# Editing an antibody Fv against mycothiol acetyltransferase

The target was the N-acetyltransferase domain of mycothiol acetyltransferase from Nocardia farcinica.

Target sequence: ITVRWTQRLDGETADAVRELLAAASAADGVAPVSEQAVLSLGEPGAARHLLAEHDGELAGYANLVPAHGDHPAMAEAAVAPARRGRGIGTALVREALAAGGADARVWAHGDRPAAKAVAARLGLRTARELWQMRRSLA

Starting Fv, numbered sequentially along each chain: VH: QVQLQESGPGLVKPSETLSLTCTVSGFSVSGNGWHWVRQAPGKGLEWLGVIYGPTMTSYNTPFTSRLTISVDTSKNQFSLKLSSVTAADTAVYYCARFPTLGKYHWGQGTLVTVSS VL: EIVLTQSPDFQSVTPKEKVTITCRASQSVDTSLHWYQQKPDQSPKLLIKHGSTLESGIPSRFSGSGSGTDFTLTINSLEAEDAATYYCQQLFSQPYTFGQGTKLEIK

Predicted complex (target, then binder):
């Protein structure tokens, strides 16, 4: 599993992410990331993009909006359904929390059993059932 | 084998809505990016837009107010609606798939004429 | 929007000749540029992906080169069946765009 950050996505990489997100939505019955995260794929901005590759193919994606004002850093992650159960989600969340800082939070929109497993492995508390995870003071 | 086939009326009156459907066989419409491209007679290719899943869309700038692309997973189809058409919208319309990995696919194309 | 400008618009060619078609992008598309052949009343047929990768089933007389803004499609020894219109396409940045086309005819 190889992970890398980028501030900007080229069109083919952004399309691969959109396809991954569409596959995750179809499998989970809910959108895997927020509308703002989707919009950020096509426009430069504050969001940072974390790409996970497995066997040379895109296997996971995380969006990180850095902390600003009173808002903590917020991350959202998705794993390709065909590549789940391989530690990709844990790698994405660990890396996003490291980049986001002490008060960073991760939203889990779908794939709730996997989100619980990641939270347990990383020692995270759910701040609001299964929809928010944060590393710190919970 | 993946196949894409356009269908819909070949004649549309000015000011009305052009409506086309692309039927996908050999592959699920879910979890992919699905494109519409058109070609006016004797002219070049023009990208219209794309849909990823039921709600993620992107439309070429001239069409943002008139174009809607949608997916019907129960029929394994995706569709195009272009409102307020004029003679300038006369073209062969193609549905297409441009995957990051694997083969590109194009439908056969269907001519839509906008005329009184 | 990224404008793709092809050159030439039209060329009348003799079989066995080497033919070169260029595509210039108004800004870098890295290697996200693809070449198509289209014959009358047919869908576009992909020839080259990512500037230089020959698509499966395409004759080896076709080749592509370039990255960034300047791309070239080469037909090394033209055959009569290569009479067609050729388009470049970028998938680097939405809205995706095509070149205006290059028509090749046989003398």
């Amino acid at each position: 599993i190889t992970v890398r950050w980028t501030q900007r996505l080229d069109g083919e990489t952004a399309d691969a992410v959109r396809e991954l997100l569409a596959a995750a939505s179809a499998a989970d019955g809910v959108a895997p990331v927020s509308e703002q995260a989707v919009l950020s794929l096509g426009e430069p901005g504050a969001a940072r993009h974390l790409l996970a590759e497995h066997d040379g193919e895109l296997a996971g994606y995380a969006n990180l909006v850095p902390a600003h004002g009173d808002h903590p850093a917020m991350a959202e992650a998705a794993v390709a359904p065909a590549r789940r159960g391989r530690g990709i989600g844990t790698a994405l969340v660990r890396e996003a929390l490291a980049a986001g800082g002490a008060d960073a939070r991760v939203w889990a929109h779908g794939d709730r059993p996997a989100a619980k497993a990641v939270a347990a492995r990383l020692g995270l508390r759910t701040a609001r059932e299964l929809w928010q995870m944060r590393r710190s003071l919970a | 084998q993946v196949q894409l086939q356009e269908s819909g009326p070949g004649l549309v009156k000015p000011s009305e809505t052009l409506s086309l459907t692309c039927t996908v066989s050999g592959f699920s419409v879910s979890g992919n990016g699905w494109h519409w491209v058109r070609q006016a007679p004797g002219k070049g290719l023009e990208w219209l837009g794309v849909i990823y899943g039921p709600t993620m869309t992107s439309y070429n700038t001239p069409f943002t107010s008139r174009l809607t692309i949608s997916v019907d997973t129960s029929k394994n189809q995706f569709s195009l609606k272009l409102s307020s058409v004029t003679a300038a919208d006369t073209a062969v319309y193609y549905c297409a798939r441009f995957p990051t990995l694997g083969k590109y696919h194009w439908g056969q194309g269907t001519l839509v004429t906008v005329s009184s | 929007e990224i404008v793709l400008t092809q050159s030439p618009d039209f060329q009348s060619v003799t079989p066995k000749e080497k033919v070169t078609i260029t595509c210039r992008a108004s800004q870098s598309v890295d290697t996200s540029l693809h070449w198509y052949q289209q014959k009358p009343d047919q869908s576009p047929k992909l020839l080259i992906k990512h500037g230089s990768t020959l698509e499966s089933g395409i004759p080896s007389r076709f080749s592509g080169s370039g990255s960034g803004t300047d791309f070239t499609l080469t037909i090394n020894s033209l055959e009569a069946e290569d009479a067609a219109t050729y388009y470049c396409q970028q998938l680097f940045s939405q809205p995706y765009t095509f070149g205006q086309g290059t028509k090749l005819e046989i003398k």

All structures and binding outcomes here were predicted by computer, not measured.

## The heavy chain along the target helix

The first candidate combined heavy Asn32Trp and Tyr52Phe. The asparagine had grazed target Glu19, while the tyrosine lay against target Asp15, Arg18 and Glu19 and hydrogen-bonded to Asp15. The pair was predicted to boost binding greatly, and this became the working design. Tryptophan packed against Glu19, phenylalanine kept the ring contacts without the hydrogen bond, and light Ser32 gained a bond to target Glu12. The hydroxyl appeared dispensable, although neither edit could be credited alone.

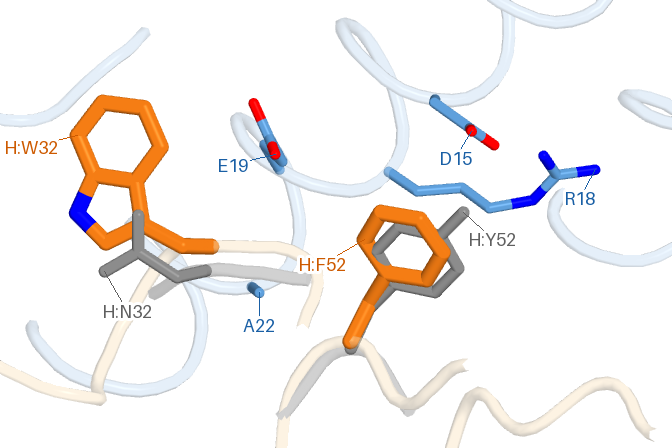
Heavy Tyr52Phe and Asn32Trp beside target Asp15, Arg18, Glu19 and Ala22, with old side chains gray, new ones orange and target residues blue. In every panel, a dashed line is a polar contact in that particular model; the text follows the consensus of the predictions, so the two can differ.

Next came heavy Ser30Trp, Met56Tyr and Tyr104Asn. The serine had brushed target Ala26, the methionine rested on target Arg18, Leu21, Ala22 and Val38, and the tyrosine hydrogen-bonded to target Glu12. Predicted binding was sharply diminished. No reliable pose emerged, but a rigid ring may have fitted that largely nonpolar patch less well than flexible methionine.

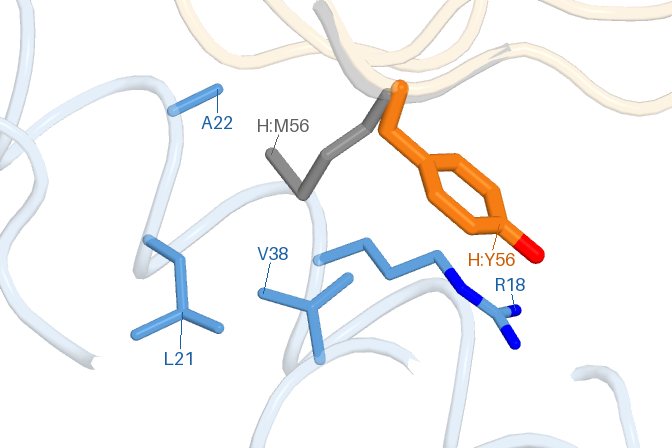
Heavy Met56Tyr, overlaid on the working design's pose, with target Arg18, Leu21, Ala22 and Val38.

Heavy Gly31Asn enlarged a residue skimming target Glu19, Ala22 and Ala23, while heavy Phe52Tyr returned the hydroxyl to the ring on target Asp15, Arg18 and Glu19. Together they were predicted to impair binding severely. The complex was too uncertain for its contacts to explain why.

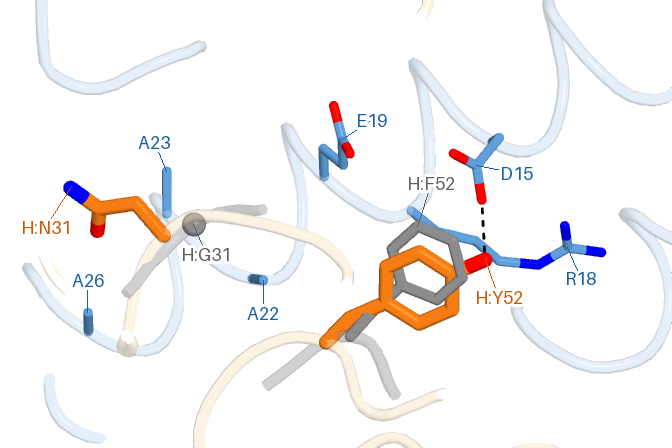
Heavy Phe52Tyr and Gly31Asn near target Asp15, Arg18, Glu19, Ala22, Ala23 and Ala26.

## Both chains between target Glu12 and Glu19

Another candidate carried heavy Gly33Tyr, heavy Thr100Arg and light Leu91Arg. The glycine's backbone had hydrogen-bonded to target Glu19; the threonine and leucine both bonded to the backbone of target Glu12. This set was predicted to diminish binding. Yet the tyrosine bonded to target Asp15 and Arg18, and the heavy and light arginines formed salt bridges with target Glu53 and Glu12, respectively. The costs probably outweighed these gains: heavy Arg100 approached the similarly charged target Arg4, and heavy Phe52 and Met56 lost some packing.

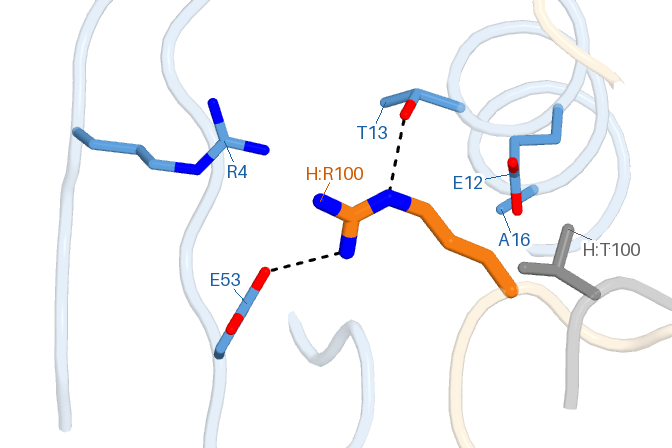
Heavy Thr100Arg among target Arg4, Glu12, Thr13, Ala16 and Glu53.

Heavy Met56Val shortened the side chain on the target's Leu21 patch. It came with light Leu91Val and Phe92Leu, where the old residues lay on target Glu12 and Asp10 and made backbone bonds to Glu12 and Gly11. The edits were predicted to impair binding greatly. The Fv adopted a different pose, with heavy Val56 on target Ala23, Ala26, Ala27 and Pro81, and light Leu92 on target Arg18. Shrinking these side chains together may have left too little to hold the earlier arrangement.

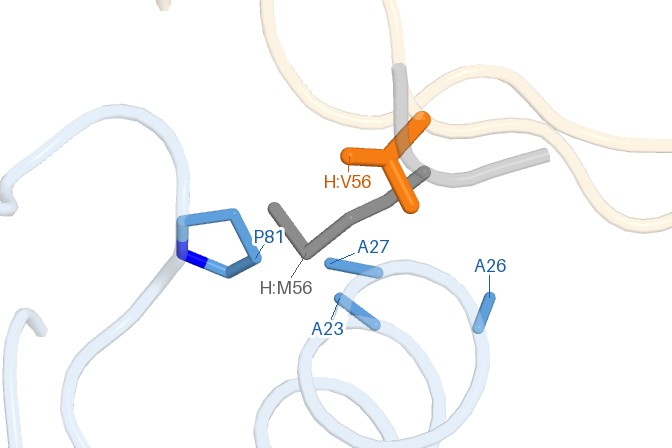
Heavy Met56Val with target Ala23, Ala26, Ala27 and Pro81, the earlier binder superimposed on the new pose.

Heavy Phe52Tyr, on the ring covering target Asp15, Arg18 and Glu19, was then paired with light Gln94Ser, at a residue just reaching Asp15 and Arg18. Binding was predicted to diminish steeply, and no dependable pose was found. Having now appeared in two losing candidates, the hydroxyl came under suspicion.

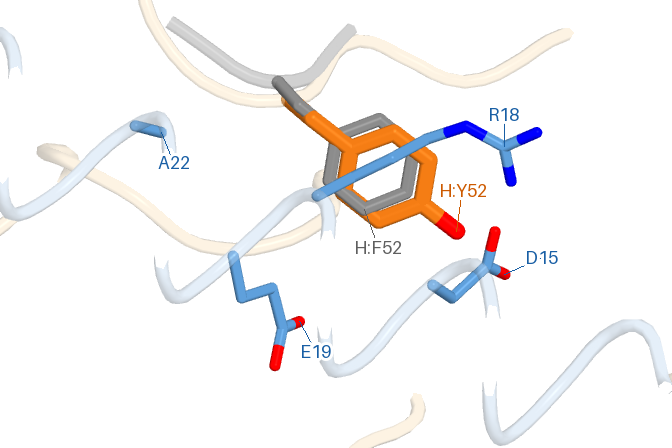
Heavy Phe52Tyr, placed on the working design's pose, beside target Asp15, Arg18, Glu19 and Ala22.

Heavy Gly33Asn, heavy Thr100Ile and light Ser32Asn each replaced a hydrogen-bonding residue, the first engaging target Glu19 and the others target Glu12. The prediction was for much impaired binding, with no trustworthy pose. Isoleucine lacks threonine's hydroxyl and both asparagines add bulk, so lost bonding or crowding could have contributed.

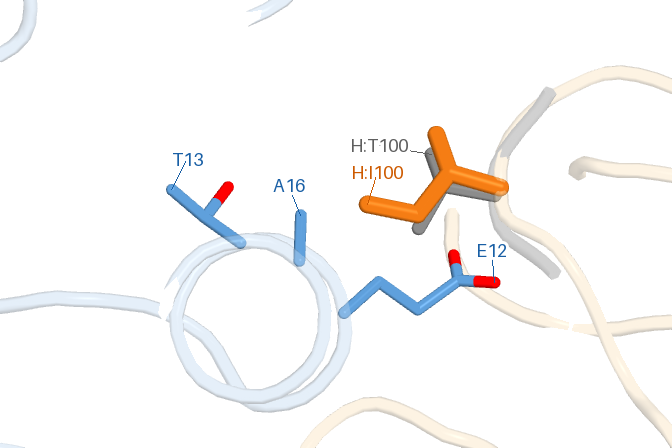
Heavy Thr100Ile, overlaid on the working design's pose, near target Glu12, Thr13 and Ala16.

The next candidate joined heavy Gly31Pro to light Leu91Phe and Gln94Tyr. The leucine had packed against target Glu12, whereas the glycine and glutamine only skirted the helix. These edits were predicted to diminish binding substantially. Proline settled on target Ala22 and Ala23, phenylalanine added a backbone bond to target Gly11, tyrosine bonded to target Asp15 and Arg18, and heavy Arg97 paired with target Glu19. However, heavy Met56 left target Leu21 and light Ser32 lost its Glu12 bond, which may have mattered more.

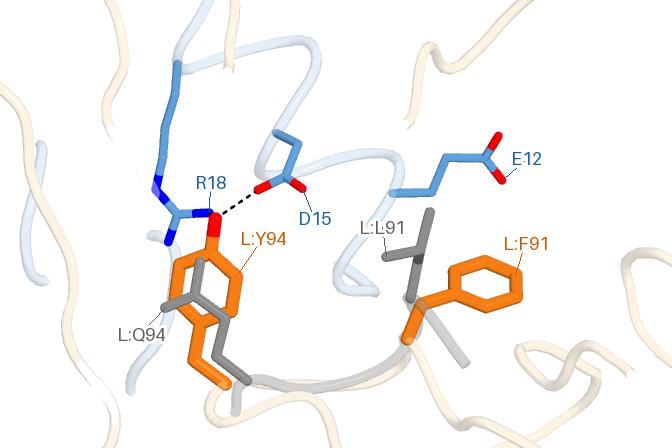
Light Leu91Phe and Gln94Tyr with target Glu12, Asp15 and Arg18.

Heavy Gly33Tyr and light Leu91Ile altered residues whose backbones bonded to target Glu19 and Glu12, respectively. Predicted binding was severely impaired. The Fv could not be placed with confidence, though a large ring plausibly lacked room where glycine had approached the helix.

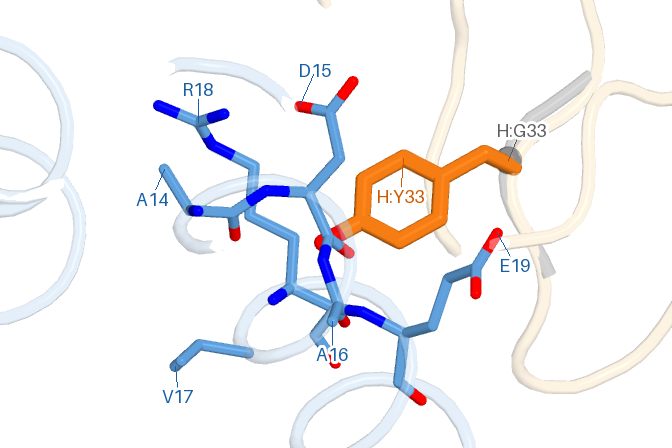
Heavy Gly33Tyr, set on the working design's pose, along target Ala14 through Glu19.

Light Leu91Ile was also tried with heavy Leu101Gly and light His50Asn. Heavy Leu101 had leaned on target Glu57, and both light residues bonded to target Glu12. Binding was predicted to stay essentially unchanged, so the working design was retained. Asparagine preserved the Glu12 bond, while glycine and isoleucine made only glancing contact. Heavy Thr100 took over bonding to target Glu19 from heavy Gly33, and light Asp30 no longer sat near the like charge of target Asp10, perhaps offsetting the lost packing.

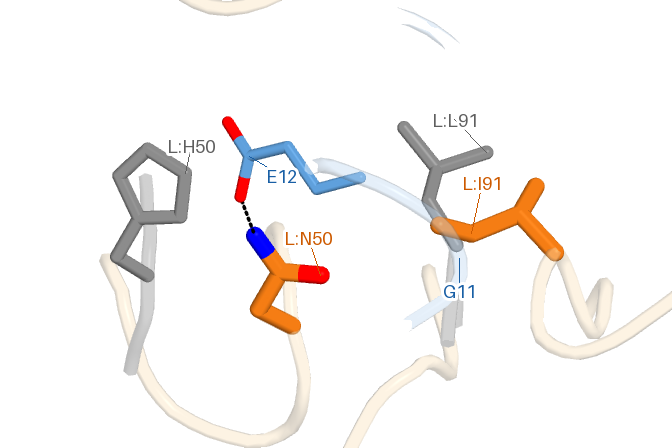
Light Leu91Ile and His50Asn beside target Gly11 and Glu12.

## The aromatic contacts and their neighbours

Heavy Phe52Tyr, at the ring over target Asp15, Arg18 and Glu19, was combined with light Leu91Gly and Phe92Tyr, whose predecessors held target Asp10 through Glu12. The combination was predicted to impair binding markedly. Without a credible pose, the effects of the added hydroxyls and the missing leucine could not be separated.

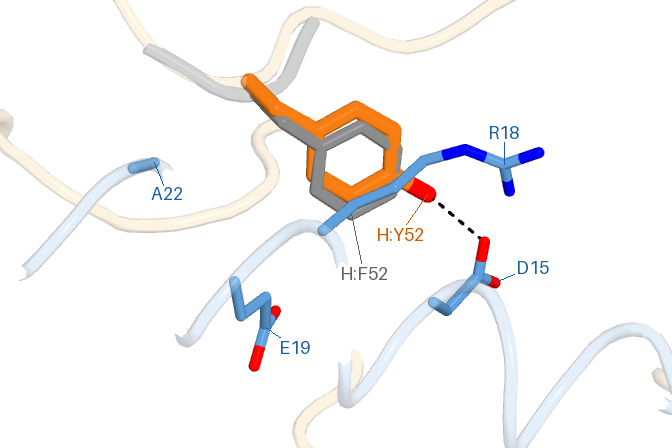
Heavy Phe52Tyr with target Asp15, Arg18, Glu19 and Ala22.

Heavy Gly33Ser and Phe52Thr changed the glycine bonded to target Glu19 and the ring spanning target Asp15, Arg18 and Glu19. Modelled binding was greatly diminished, and the pose remained uncertain. Threonine probably could not cover the ring's footprint, and even serine may have been too large in place of glycine.

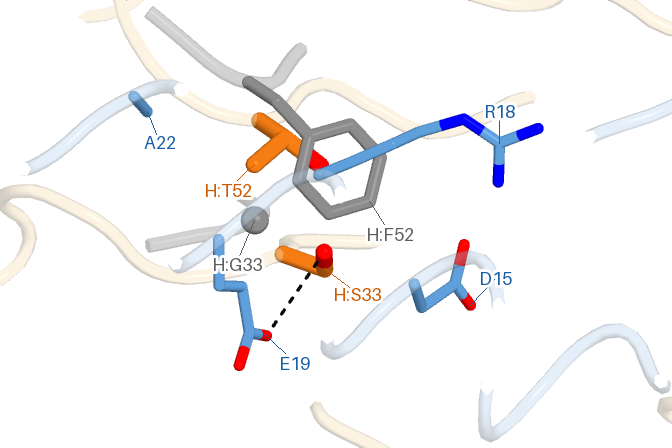
Heavy Phe52Thr and Gly33Ser near target Asp15, Arg18, Glu19 and Ala22.

Heavy Gly31Ser and Trp32Gly arrived with light Phe92Tyr. The glycine had faintly touched target Glu19, Ala22 and Ala23, the tryptophan lay on Glu19, and the phenylalanine engaged target Asp10 and Gly11. This candidate was predicted to improve binding and became the working design. Serine packed against Ala23, tyrosine kept the phenylalanine's contacts, and heavy Arg97 gained a salt bridge to Glu19. Removing the tryptophan may have eased that pairing, although the bridge had once formed with tryptophan present, and no edit was tested alone.

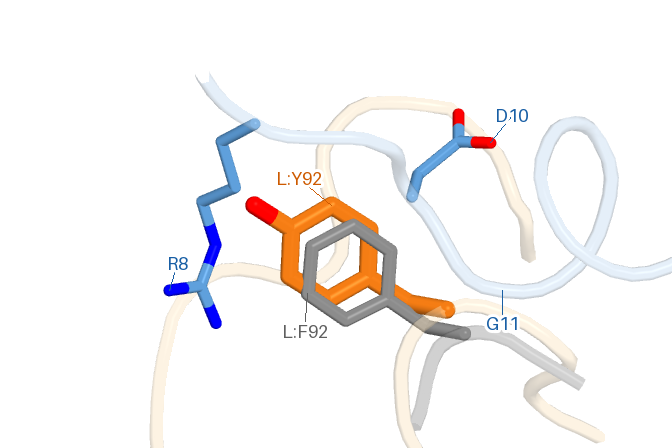
Light Phe92Tyr beside target Arg8, Asp10 and Gly11.

## Around target Asp15

The new working design received heavy Gly33Ile, Phe52Tyr and Thr100Met. The glycine had bonded to target Glu19, the ring covered target Asp15, Arg18 and Glu19, and the threonine bonded to target Glu12's backbone. The edits were predicted to diminish binding sharply. Both hydrogen bonds disappeared, and methionine lay on target Glu12 and Ala16. Isoleucine occupied the ring's former surface, leaving tyrosine only Arg18, which suggested that heavy positions 33 and 52 competed for space.

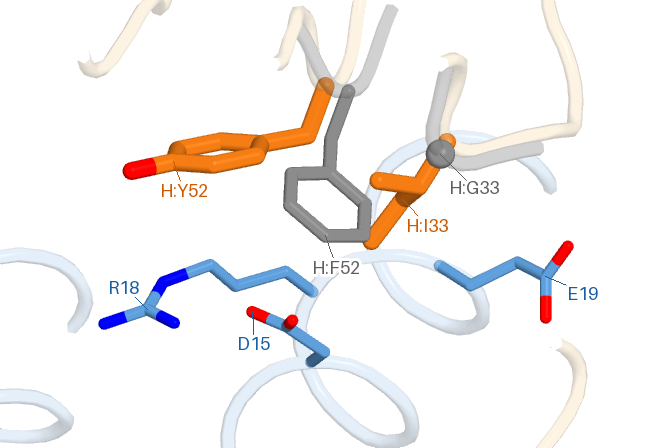
Heavy Phe52Tyr and Gly33Ile with target Asp15, Arg18 and Glu19.

Light Ser32Asn and Tyr96Gln replaced a serine bonded to target Glu12 and a tyrosine that both packed against and bonded to target Gly11 and Asp15. They were predicted to impair binding. Asparagine scarcely reached Glu12, and glutamine made no lasting contact. Heavy Gly33 and Arg97 also released target Glu19, although heavy Thr100 picked it up. Glutamine likely lacked the reach and rigidity of the tyrosine.

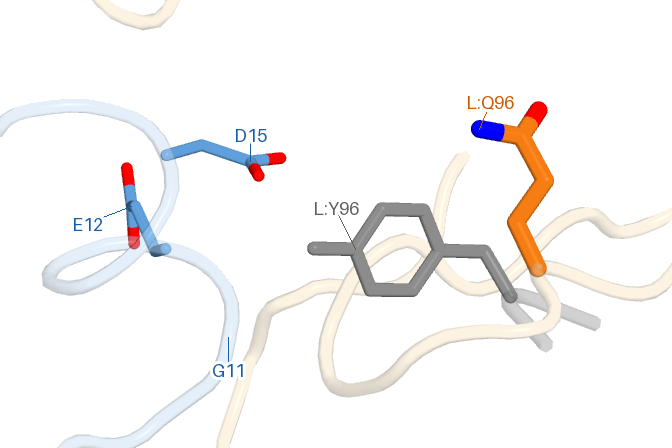
Light Tyr96Gln near target Gly11, Glu12 and Asp15.

Heavy Phe52Tyr, heavy Leu101Met and light Leu91Ile changed residues lying on the target's Asp15–Arg18–Glu19 surface, Glu57 and Glu12, respectively. Predicted binding was strongly diminished. Tyrosine bonded to Asp15 but stopped packing against it, methionine only brushed Glu57, and isoleucine kept the leucine's contacts. Heavy Ser31 lost target Ala23, and heavy Gly33 and Arg97 lost Glu19. Accommodating the hydroxyl may have shifted the heavy chain, a reading consistent with the large losses in every candidate that restored it.

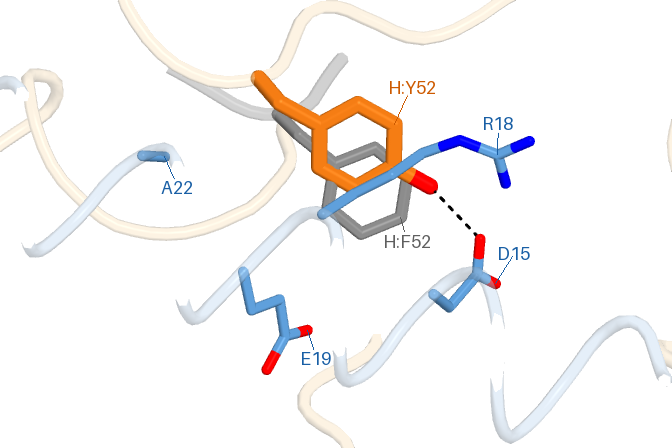
Heavy Phe52Tyr against target Asp15, Arg18, Glu19 and Ala22.

## The whole interface

The best design carried heavy Gly31Ser, Asn32Gly and Tyr52Phe with light Phe92Tyr. Together these were predicted to improve binding greatly over the start, with a confidently modelled interface.

Best design: VH: QVQLQESGPGLVKPSETLSLTCTVSGFSVSSGGWHWVRQAPGKGLEWLGVIFGPTMTSYNTPFTSRLTISVDTSKNQFSLKLSSVTAADTAVYYCARFPTLGKYHWGQGTLVTVSS VL: EIVLTQSPDFQSVTPKEKVTITCRASQSVDTSLHWYQQKPDQSPKLLIKHGSTLESGIPSRFSGSGSGTDFTLTINSLEAEDAATYYCQQLYSQPYTFGQGTKLEIK

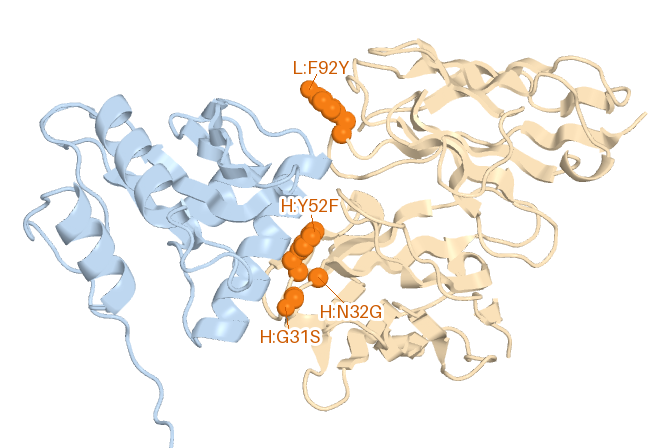
The whole final complex, with the target pale blue, the binder pale orange and side chains that differ from the start as orange spheres.

The predictions favored a binder that gripped the target's acidic stretch from Asp10 to Glu19 at both ends. Target Glu12 took hydrogen bonds from polar side chains at light Ser32, His34 and His50, while heavy Thr100 and the backbones of light Leu91 and Tyr92 held the nearby target backbone. Light Tyr96 supplied a ring and hydroxyl for target Gly11 and Asp15. At the other end, target Glu19 paired with positively charged heavy Arg97 and the backbone of heavy Gly33, beside small residues at heavy 31 and 32.

For packing, the predictions favored a ring without a hydroxyl at heavy 52, flexible methionine at heavy 56 on target Leu21, Ala22 and Val38, and an aromatic residue at light 92. They disfavored candidates with any side chain at heavy 33, tyrosine or threonine at heavy 52, or a larger residue at heavy 100, although these preferences were all inferred from grouped edits. Extra hydrogen bonds and salt bridges did not boost predicted binding when established packing on the target's nonpolar patch was lost along the way.